The target is ClpS, the ATP-dependent Clp protease adapter protein from Moraxella.

Target sequence: MSQHESDIDSQSDVVTKPEQAPEQAEVPLFHVVMHNDNFTTMDFVVFVLVEVFAHGMDKAVSLMMDIHRTGQAIVATLPKEIGEMKIAIVQEYAEEAEFPLLVTLERA

Starting nanobody (VHH), numbered sequentially along its chain: EVQLVESGGGVVQPGRSLRLSCAASGFKLRFNDMHWVRQAPGKGLEWIGNIYVGDKLDYNPSLKSLVTISRDDSTNTLYLQMNSLRAEDTAIYYCARVEIILGGSEPEIYWGKGTLVTVSS

The two are predicted to dock like this:
């Protein structure tokens, strides 16, 4: 099983070192978790899931119902800084709407 | 305090157009499910349509060609445009906020005071 060692070496004048984009798996991912409460409306939650997290309407309604039934749901899985940015946007909407909607980050 | 105050009603001739307003205070229309409903004399409530959070519109199919709902977020005002008015459009017109809480199970409806539209020749 040694047919791999006869490869062409980098001694040529051509620079052949491969370039790779950073792999997604090397960046720690975080769950963005949205939590139930007794003051935020269902319609507001669906709006946020579409507007901030780019879910389709069917998925947004399904996630909203998960939050309602089970107390919380993972609404996205993102690198930490991106998750923090999206949470800040949700907090701005919730503050303007005067809802206490809680969204948190947990390492995946 | 949540308040909804309709205006723009009055006596109007058949075939004319009329725009009703609903001024909201105590909450943002932009983030609430808002409806128009009417009640003709001696009749039950008839749903006209609504604007959802995120601006999707739904209308009563029987009125769809005659009405348009819109919202001005800078003035926190909801509108109902009605065209080609008929005698059967005579009614008290209400705006309403429909609220379904994430942790709750029952909707709550906040009604305006209503504005009377009379279509009369």
């Amino acid at each position: 099983m040694s047919q791999h060692e006869s490869d062409i070496d980098s001694q040529s004048d051509v620079v052949t070192k491969p370039e790779q984009a950073p792999e997604q798996a090397e960046v720690p991912l975080f769950h963005v978790v949205m939590h139930n409460d007794n003051f935020t409306t269902m319609d507001f939650v669906v709006f946020v899931l579409v507007e901030v997290f780019a879910h389709g309407m069917d998925k947004a309604v399904s996630l909203m119902m998960d939050i309602h039934r089970t107390g919380q749901a993972i609404v996205a899985t993102l690198p930490k800084e991106i998750g923090e940015m999206k949470i800040a946007i949700v907090q701005e909407y919730a503050e303007e709407a005067e809802f206490p909607l809680l969204v948190t980050l947990e390492r995946a | 305090e949540v308040q909804l105050v309709e205006s723009g009603g009055g006596v109007v001739q058949p075939g004319r157009s009329l725009r009703l307003s609903c001024a909201a205070s105590g909450f943002k229309l932009r983030f609430n499910d808002m409806h128009w409903v009417r009640q003709a004399p001696g009749k039950g409530l008839e749903w006209i349509g609504n604007i959802y959070v995120g601006d999707k519109l739904d209308y009563n199919p029987s009125l769809k060609s005659l009405v348009t709902i819109s919202r001005d977020d800078s003035t926190n005002t909801l509108y109902l445009q009605m065209n080609s008015l008929r005698a059967e459009d005579t009614a008290i017109y209400y705006c309403a906020r429909v609220e379904i809480i994430l942790g709750g199970s029952e909707p709550e409806i906040y009604w305006g005071k209503g504005t009377l539209v009379t279509v009369s020749s």

Every structure and binding outcome here is computed rather than measured.

## Variant 1: F31L+V53I

Problem: Could F31L+V53I, in CDR1 and CDR2, cost the binder some of its grip on the target?

Solution: Yes, the predicted grip loosens, so the starting design remains our template. Binder F31 nestles among target F44, F47, Y93, E96 and A97, whereas leucine reaches only the last two. I53 adds target F44 to valine's partners, D43 and F47, and binder K28 now touches target E96. Losing three aromatic partners at position 31 probably outweighs these gains, though neither change is tested alone.

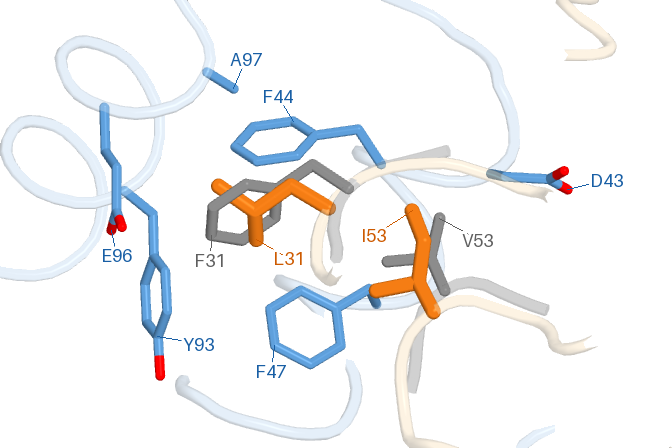
F31L+V53I near target F44, F47 and Y93, with old side chains gray, new ones orange and target residues blue. In every panel, a dashed line is a polar contact in that particular model; the text counts only contacts that most of the models share.

## Variant 2: I100T

Problem: Is there any binding benefit from I100T in CDR3?

Solution: No benefit and no harm are predicted, and the template stays. Both residues rest against target M42 and form a backbone-to-backbone hydrogen bond with it. That bond needs no particular side chain, which may explain the tolerance.

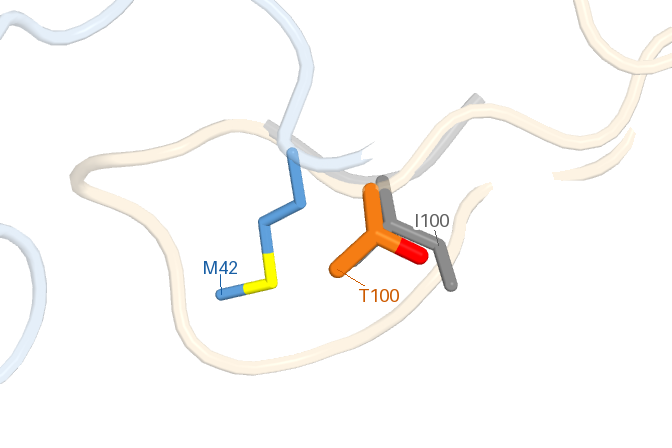
I100T beside target M42.

## Variant 3: F31L+L102W

Problem: Does F31L+L102W, in CDR1 and CDR3, weaken binding?

Solution: Yes, predicted binding is far weaker, and we discard the pair. In the template, L102 fits against target N36, V45, M64 and I67, while its backbone hydrogen-bonds to target T40 and H68. The variant cannot be placed reliably, so we can only suspect that adding bulk here while removing the binder's F31 ring disturbs two anchors at once.

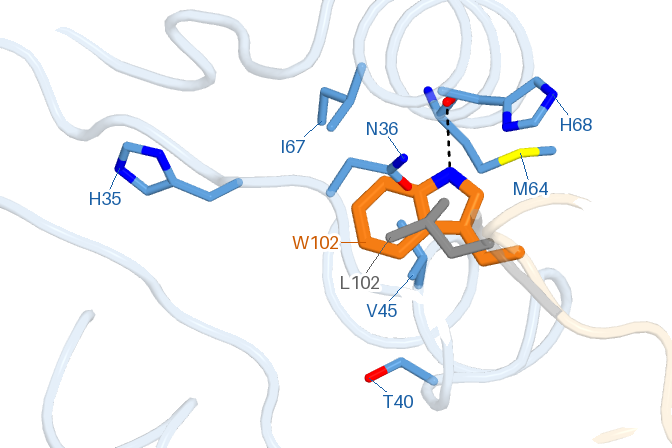
L102W among target N36, V45, M64 and I67.

## Variant 4: I101E

Problem: If we make I101E in CDR3, do we lose affinity?

Solution: Yes, predicted affinity falls steeply, so the template stands. Binder I101 lies against target N38 and F39, but with glutamate no dependable complex emerges. A carboxylate is plausibly a poor partner for the phenylalanine ring, and nearby target D37 may repel it.

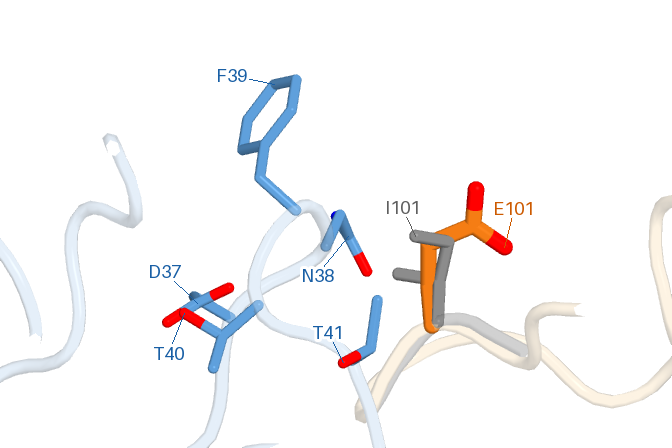
I101E beside target D37, N38 and F39.

## Variant 5: L102W

Problem: Is L102W alone affinity-enhancing, affinity-reducing or affinity-neutral?

Solution: Affinity-reducing, by prediction, so leucine stays. Tryptophan keeps leucine's partners, spreads onto target M34, H35, T40, M42, H68 and L101, and hydrogen-bonds to the target's M64 backbone. However, binder G103 loses its backbone hydrogen bond to target N36. The large ring may fit only by displacing the loop, a reminder that more contact need not mean a better fit.

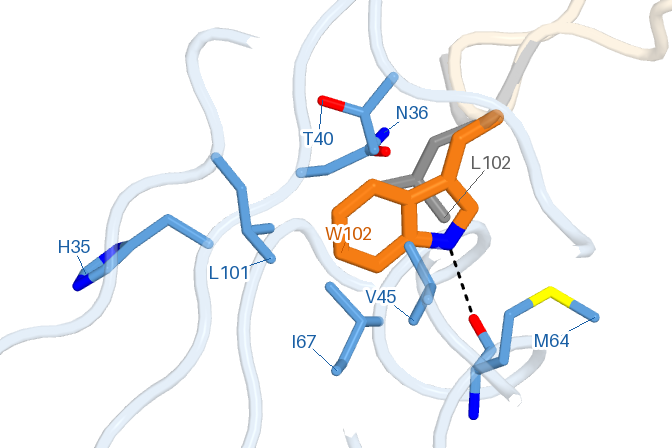
L102W among target H35, N36, M64 and I67.

## Variant 6: R30W+V53H

Problem: Does R30W+V53H, in CDR1 and CDR2, strengthen or weaken the complex?

Solution: It greatly weakens the modelled complex, and neither change is kept. The template's R30 forms a salt bridge with target E96, and its V53 sits against target D43 and F47. Tryptophan cannot supply that charge, and histidine is larger and more polar than valine. Either could be responsible, and the variant's structure is too uncertain to tell.

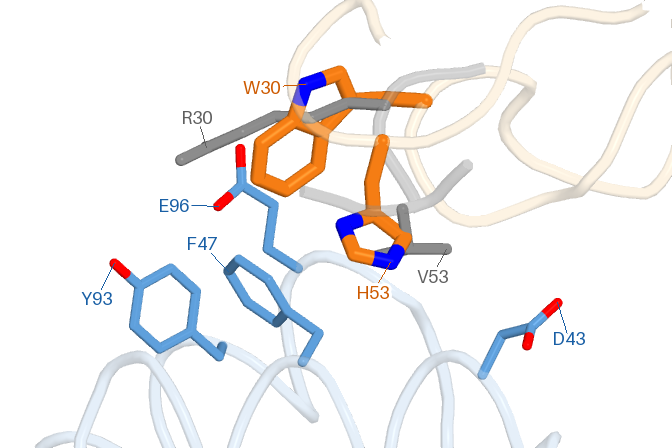
R30W+V53H near target D43, F47, Y93 and E96.

## Variant 7: I101N

Problem: Could I101N cost the binder some of its grip?

Solution: Yes, the computed grip loosens, and the template is unchanged. Asparagine touches target N38 and F39 just as isoleucine does, so the contacts alone offer no explanation. Taken with the glutamate result, this suggests that binder position 101 prefers a hydrophobic side chain.

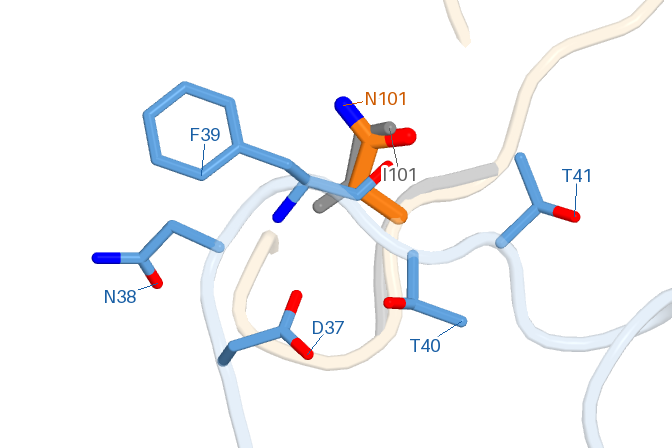
I101N beside target N38 and F39.

## Variant 8: V53F+L102M

Problem: Does any binding benefit come from V53F+L102M?

Solution: None. It is a severe predicted liability, and we set it aside. No trustworthy binding arrangement is found. Phenylalanine might crowd target D43 and F47 where valine fits, or flexible methionine might fill the hydrophobic pocket at target V45, M64 and I67 less snugly than leucine. We cannot separate the two.

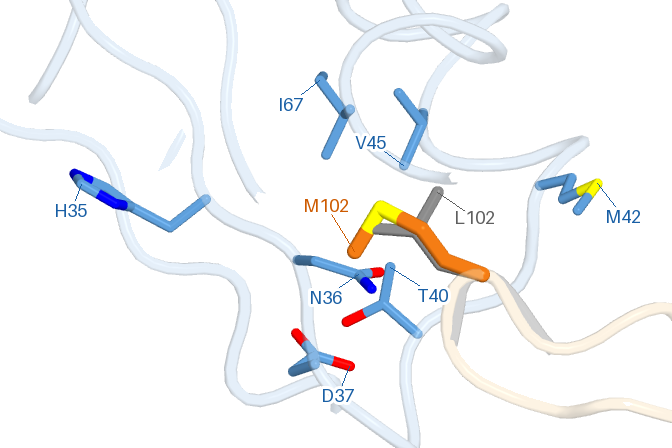
L102M near target N36, M42, V45 and I67.

## Variant 9: D33N+I101L

Problem: Does D33N+I101L, in CDR1 and CDR3, weaken binding?

Solution: No, it strengthens predicted binding, and this variant becomes the template. Binder D33 holds a negative charge close to target D43, whereas the similarly sized but neutral asparagine only grazes it. Leucine at binder position 101 keeps hydrophobic contact with target F39 while giving up N38. Relief of charge repulsion is an appealing explanation, but either change could contribute.

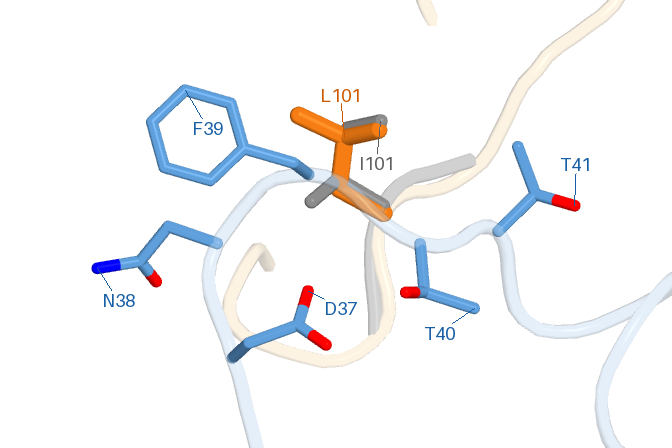
I101L beside target N38 and F39.

## Variant 10: R30H

Problem: If we make R30H in CDR1, do we lose affinity?

Solution: Yes, expected affinity falls, so we keep arginine. Its salt bridge to target E96 disappears, and histidine finds no lasting partner. Being shorter and mostly uncharged at neutral pH, histidine probably lacks both the reach and the charge this site rewards.

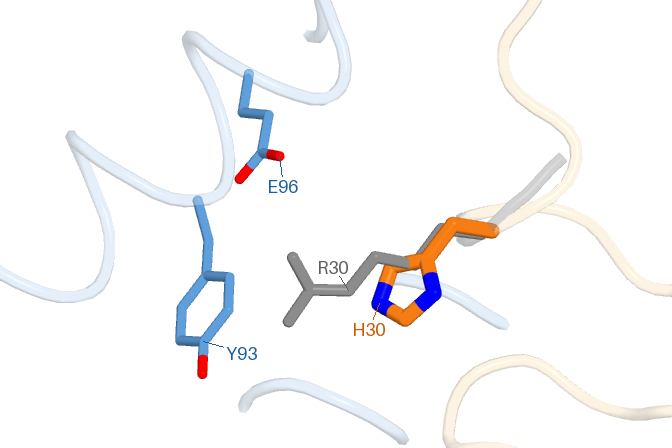
R30H near target Y93 and E96.

## Variant 11: L101V+L102R

Problem: How would you categorise the binder's L101V+L102R: affinity-enhancing, affinity-reducing or affinity-neutral?

Solution: Strongly affinity-reducing in the prediction, so both leucines stay. There is no credible complex to inspect. Arginine would bring a charge into the hydrophobic pocket that binder L102 occupies, which is usually costly. The shorter valine may also lose touch with target F39, so the blame remains unassigned.

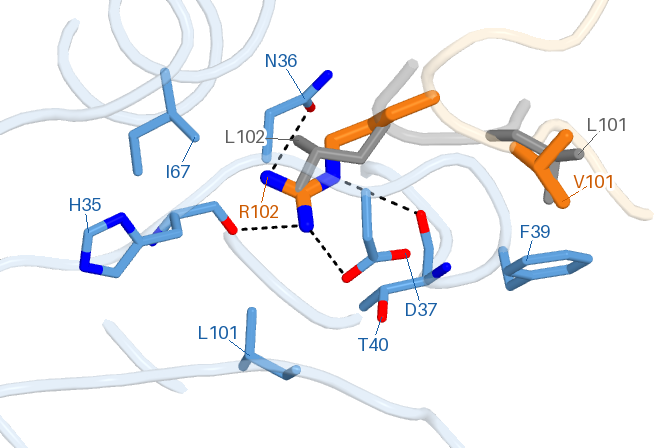
Binder L101V+L102R near target N36, F39, T40 and I67.

## Variant 12: I100L

Problem: Does I100L strengthen or weaken the complex with the target?

Solution: It is predicted to do neither, and the template stands. Leucine preserves both the backbone hydrogen bond and the packing with target M42. Moving the side chain's branch point appears to matter little here.

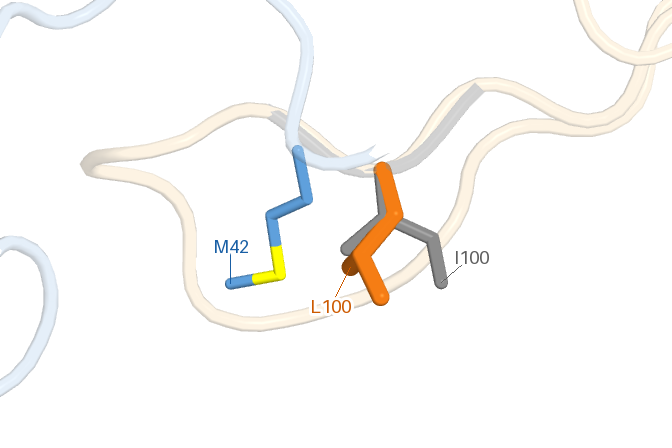
I100L beside target M42.

## Variant 13: G54L

Problem: Could G54L, in CDR2, cost the binder some of its grip?

Solution: No, the modelled grip tightens, and G54L joins the template. Glycine scarcely reaches target F47, while leucine lies against both F47 and V50 on a target helix. Elsewhere, binder K28 gains a salt bridge to target E96, and binder Y52 gains packing and a hydrogen bond with target D43. Covering the hydrophobic patch may help both directly and by settling the neighbouring loops.

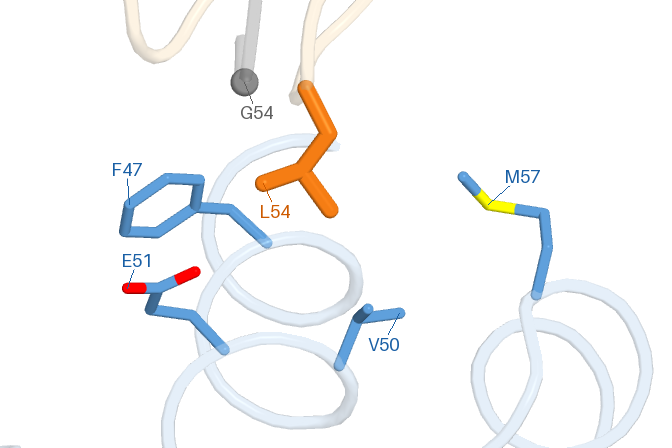
G54L near target F47, V50, E51 and M57.

## Variant 14: L54M+L102S

Problem: Should we expect any binding benefit from L54M+L102S?

Solution: None. The pair is a major predicted liability and is dropped. The binder's placement becomes uncertain. Small, polar serine would leave much of leucine's pocket empty, which seems more disruptive than offering target F47 and V50 a still hydrophobic methionine. Neither change is isolated, however.

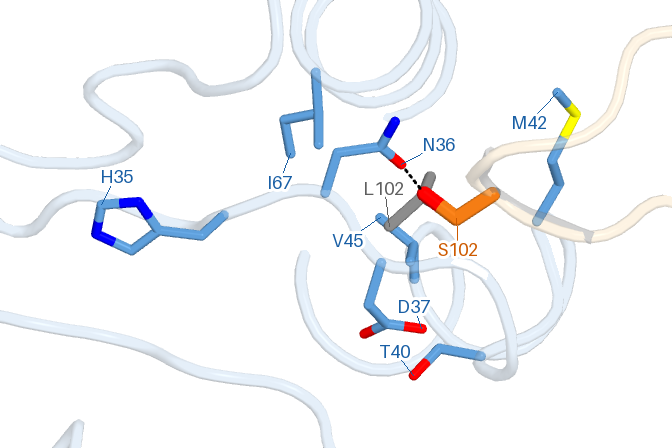
L102S near target N36, M42, V45 and I67.

## Variant 15: I100T

Problem: On the present template, does I100T weaken binding?

Solution: No, it strengthens predicted binding, and we carry it forward. Threonine keeps isoleucine's backbone bond and packing with target M42, while binder L102 gains packing against target T40. The same change is neutral in variant 2, so its value seems to depend on the changes adopted since. A subtle shift of CDR3 is possible, but the contacts at position 100 do not explain the gain.

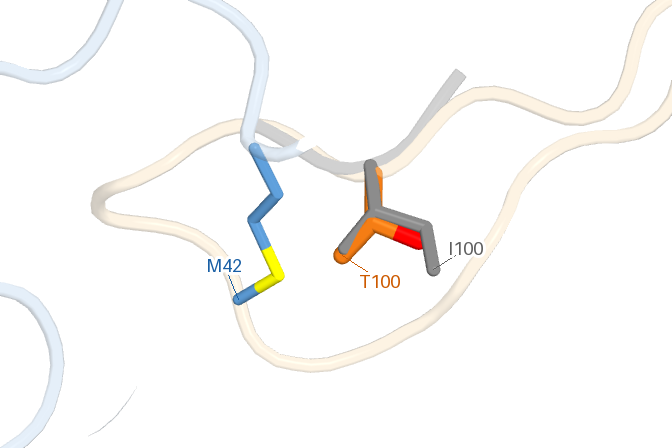
I100T next to target M42.

## Variant 16: D55G

Problem: If we make D55G in CDR2, do we lose affinity?

Solution: Yes, computed affinity falls, and aspartate stays. Neither residue makes persistent contact with the target, so the interface gives no direct reason. Glycine may make the loop carrying binder Y52, V53 and L54 too flexible.

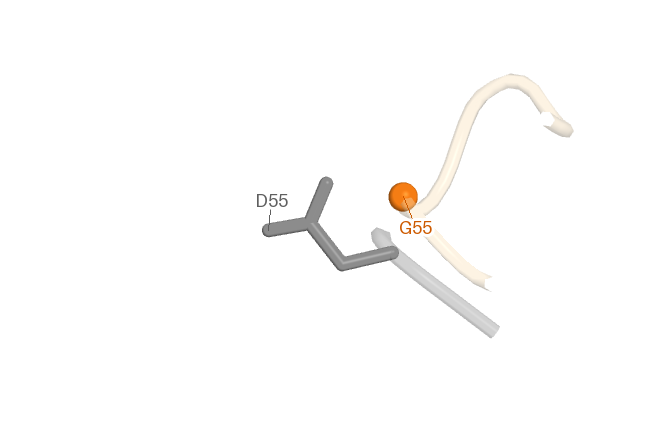
D55G, with no target residue close enough to be drawn.

## Variant 17: G103S

Problem: Would you call G103S, in CDR3, affinity-enhancing, affinity-reducing or affinity-neutral?

Solution: Affinity-neutral, as modelled, so the template keeps glycine. Glycine's backbone hydrogen-bonds to target N36 and the D37 backbone. Serine keeps the first bond, reaches the D37 backbone through its side chain instead, and adds a hydrogen bond and packing with target N38. These polar contacts may merely repay the cost of displacing water.

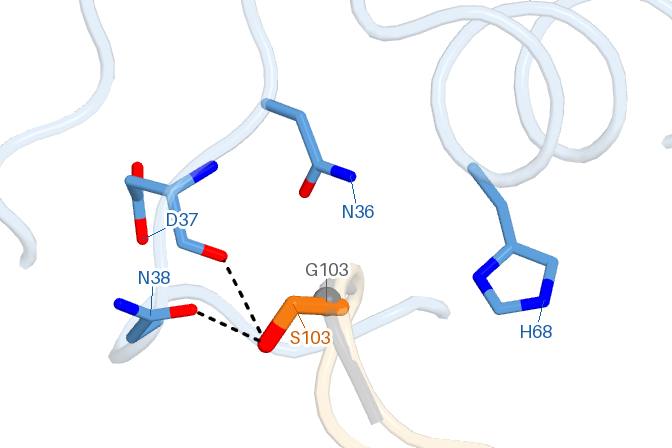
G103S near target N36, D37, N38 and H68.

## Variant 18: Y52D

Problem: Does Y52D, in CDR2, strengthen or weaken the complex?

Solution: It weakens the predicted complex, and tyrosine stays. Binder Y52 hydrogen-bonds to target D43 and rests against D43 and M57, whereas aspartate holds on to neither. Binder L54 picks up target M57, but binder L102 loses its packing against target T40. Removing the ring and adding a negative charge near target D43 probably both hurt.

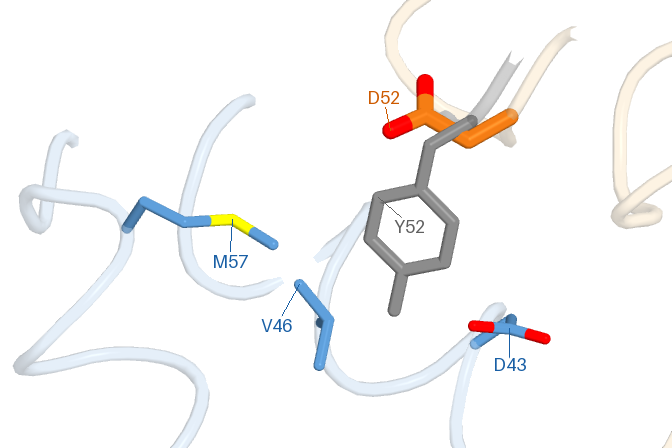
Y52D near target D43, V46 and M57.

## What the target wants

The best design is variant 15, which carries D33N+G54L+I100T+I101L. It is predicted to bind far better than the start, with a confidently modelled interface.

Final sequence: EVQLVESGGGVVQPGRSLRLSCAASGFKLRFNNMHWVRQAPGKGLEWIGNIYVLDKLDYNPSLKSLVTISRDDSTNTLYLQMNSLRAEDTAIYYCARVETLLGGSEPEIYWGKGTLVTVSS

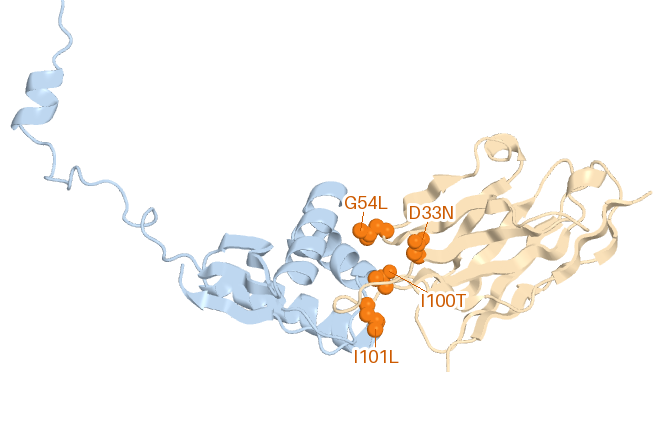
The whole final complex, with the target pale blue, the binder pale orange and side chains that differ from the start as orange spheres.

In CDR3, the predictions favor leucine at 102, seated against target V45, M64 and I67. Backbone hydrogen bonds from binder positions 100 and 102 to 104 hold the loop against target N36, D37, T40, M42 and H68. Position 101 fares best with leucine or isoleucine, glycine suffices at 103, and position 100 is tolerant, with threonine helping in the later template.

Along the target's helices, they favor the binder's aromatic F31 and Y52, compact V53 and hydrophobic L54, although the evidence for F31 and V53 comes only from paired changes. Positive K28 and R30 complement target E96, and neutral N33 appears to suit the neighbourhood of target D43.

The predictions argue against acidic residues facing target D43, polar or charged residues at binder position 101, and losing the binder's R30 salt bridge. Glycine at binder position 55 is also disfavored, despite the lack of a lasting contact there. Every variant that replaces binder L102 fares worse, though only tryptophan is tested alone, so leucine remains the best-supported choice for that pocket.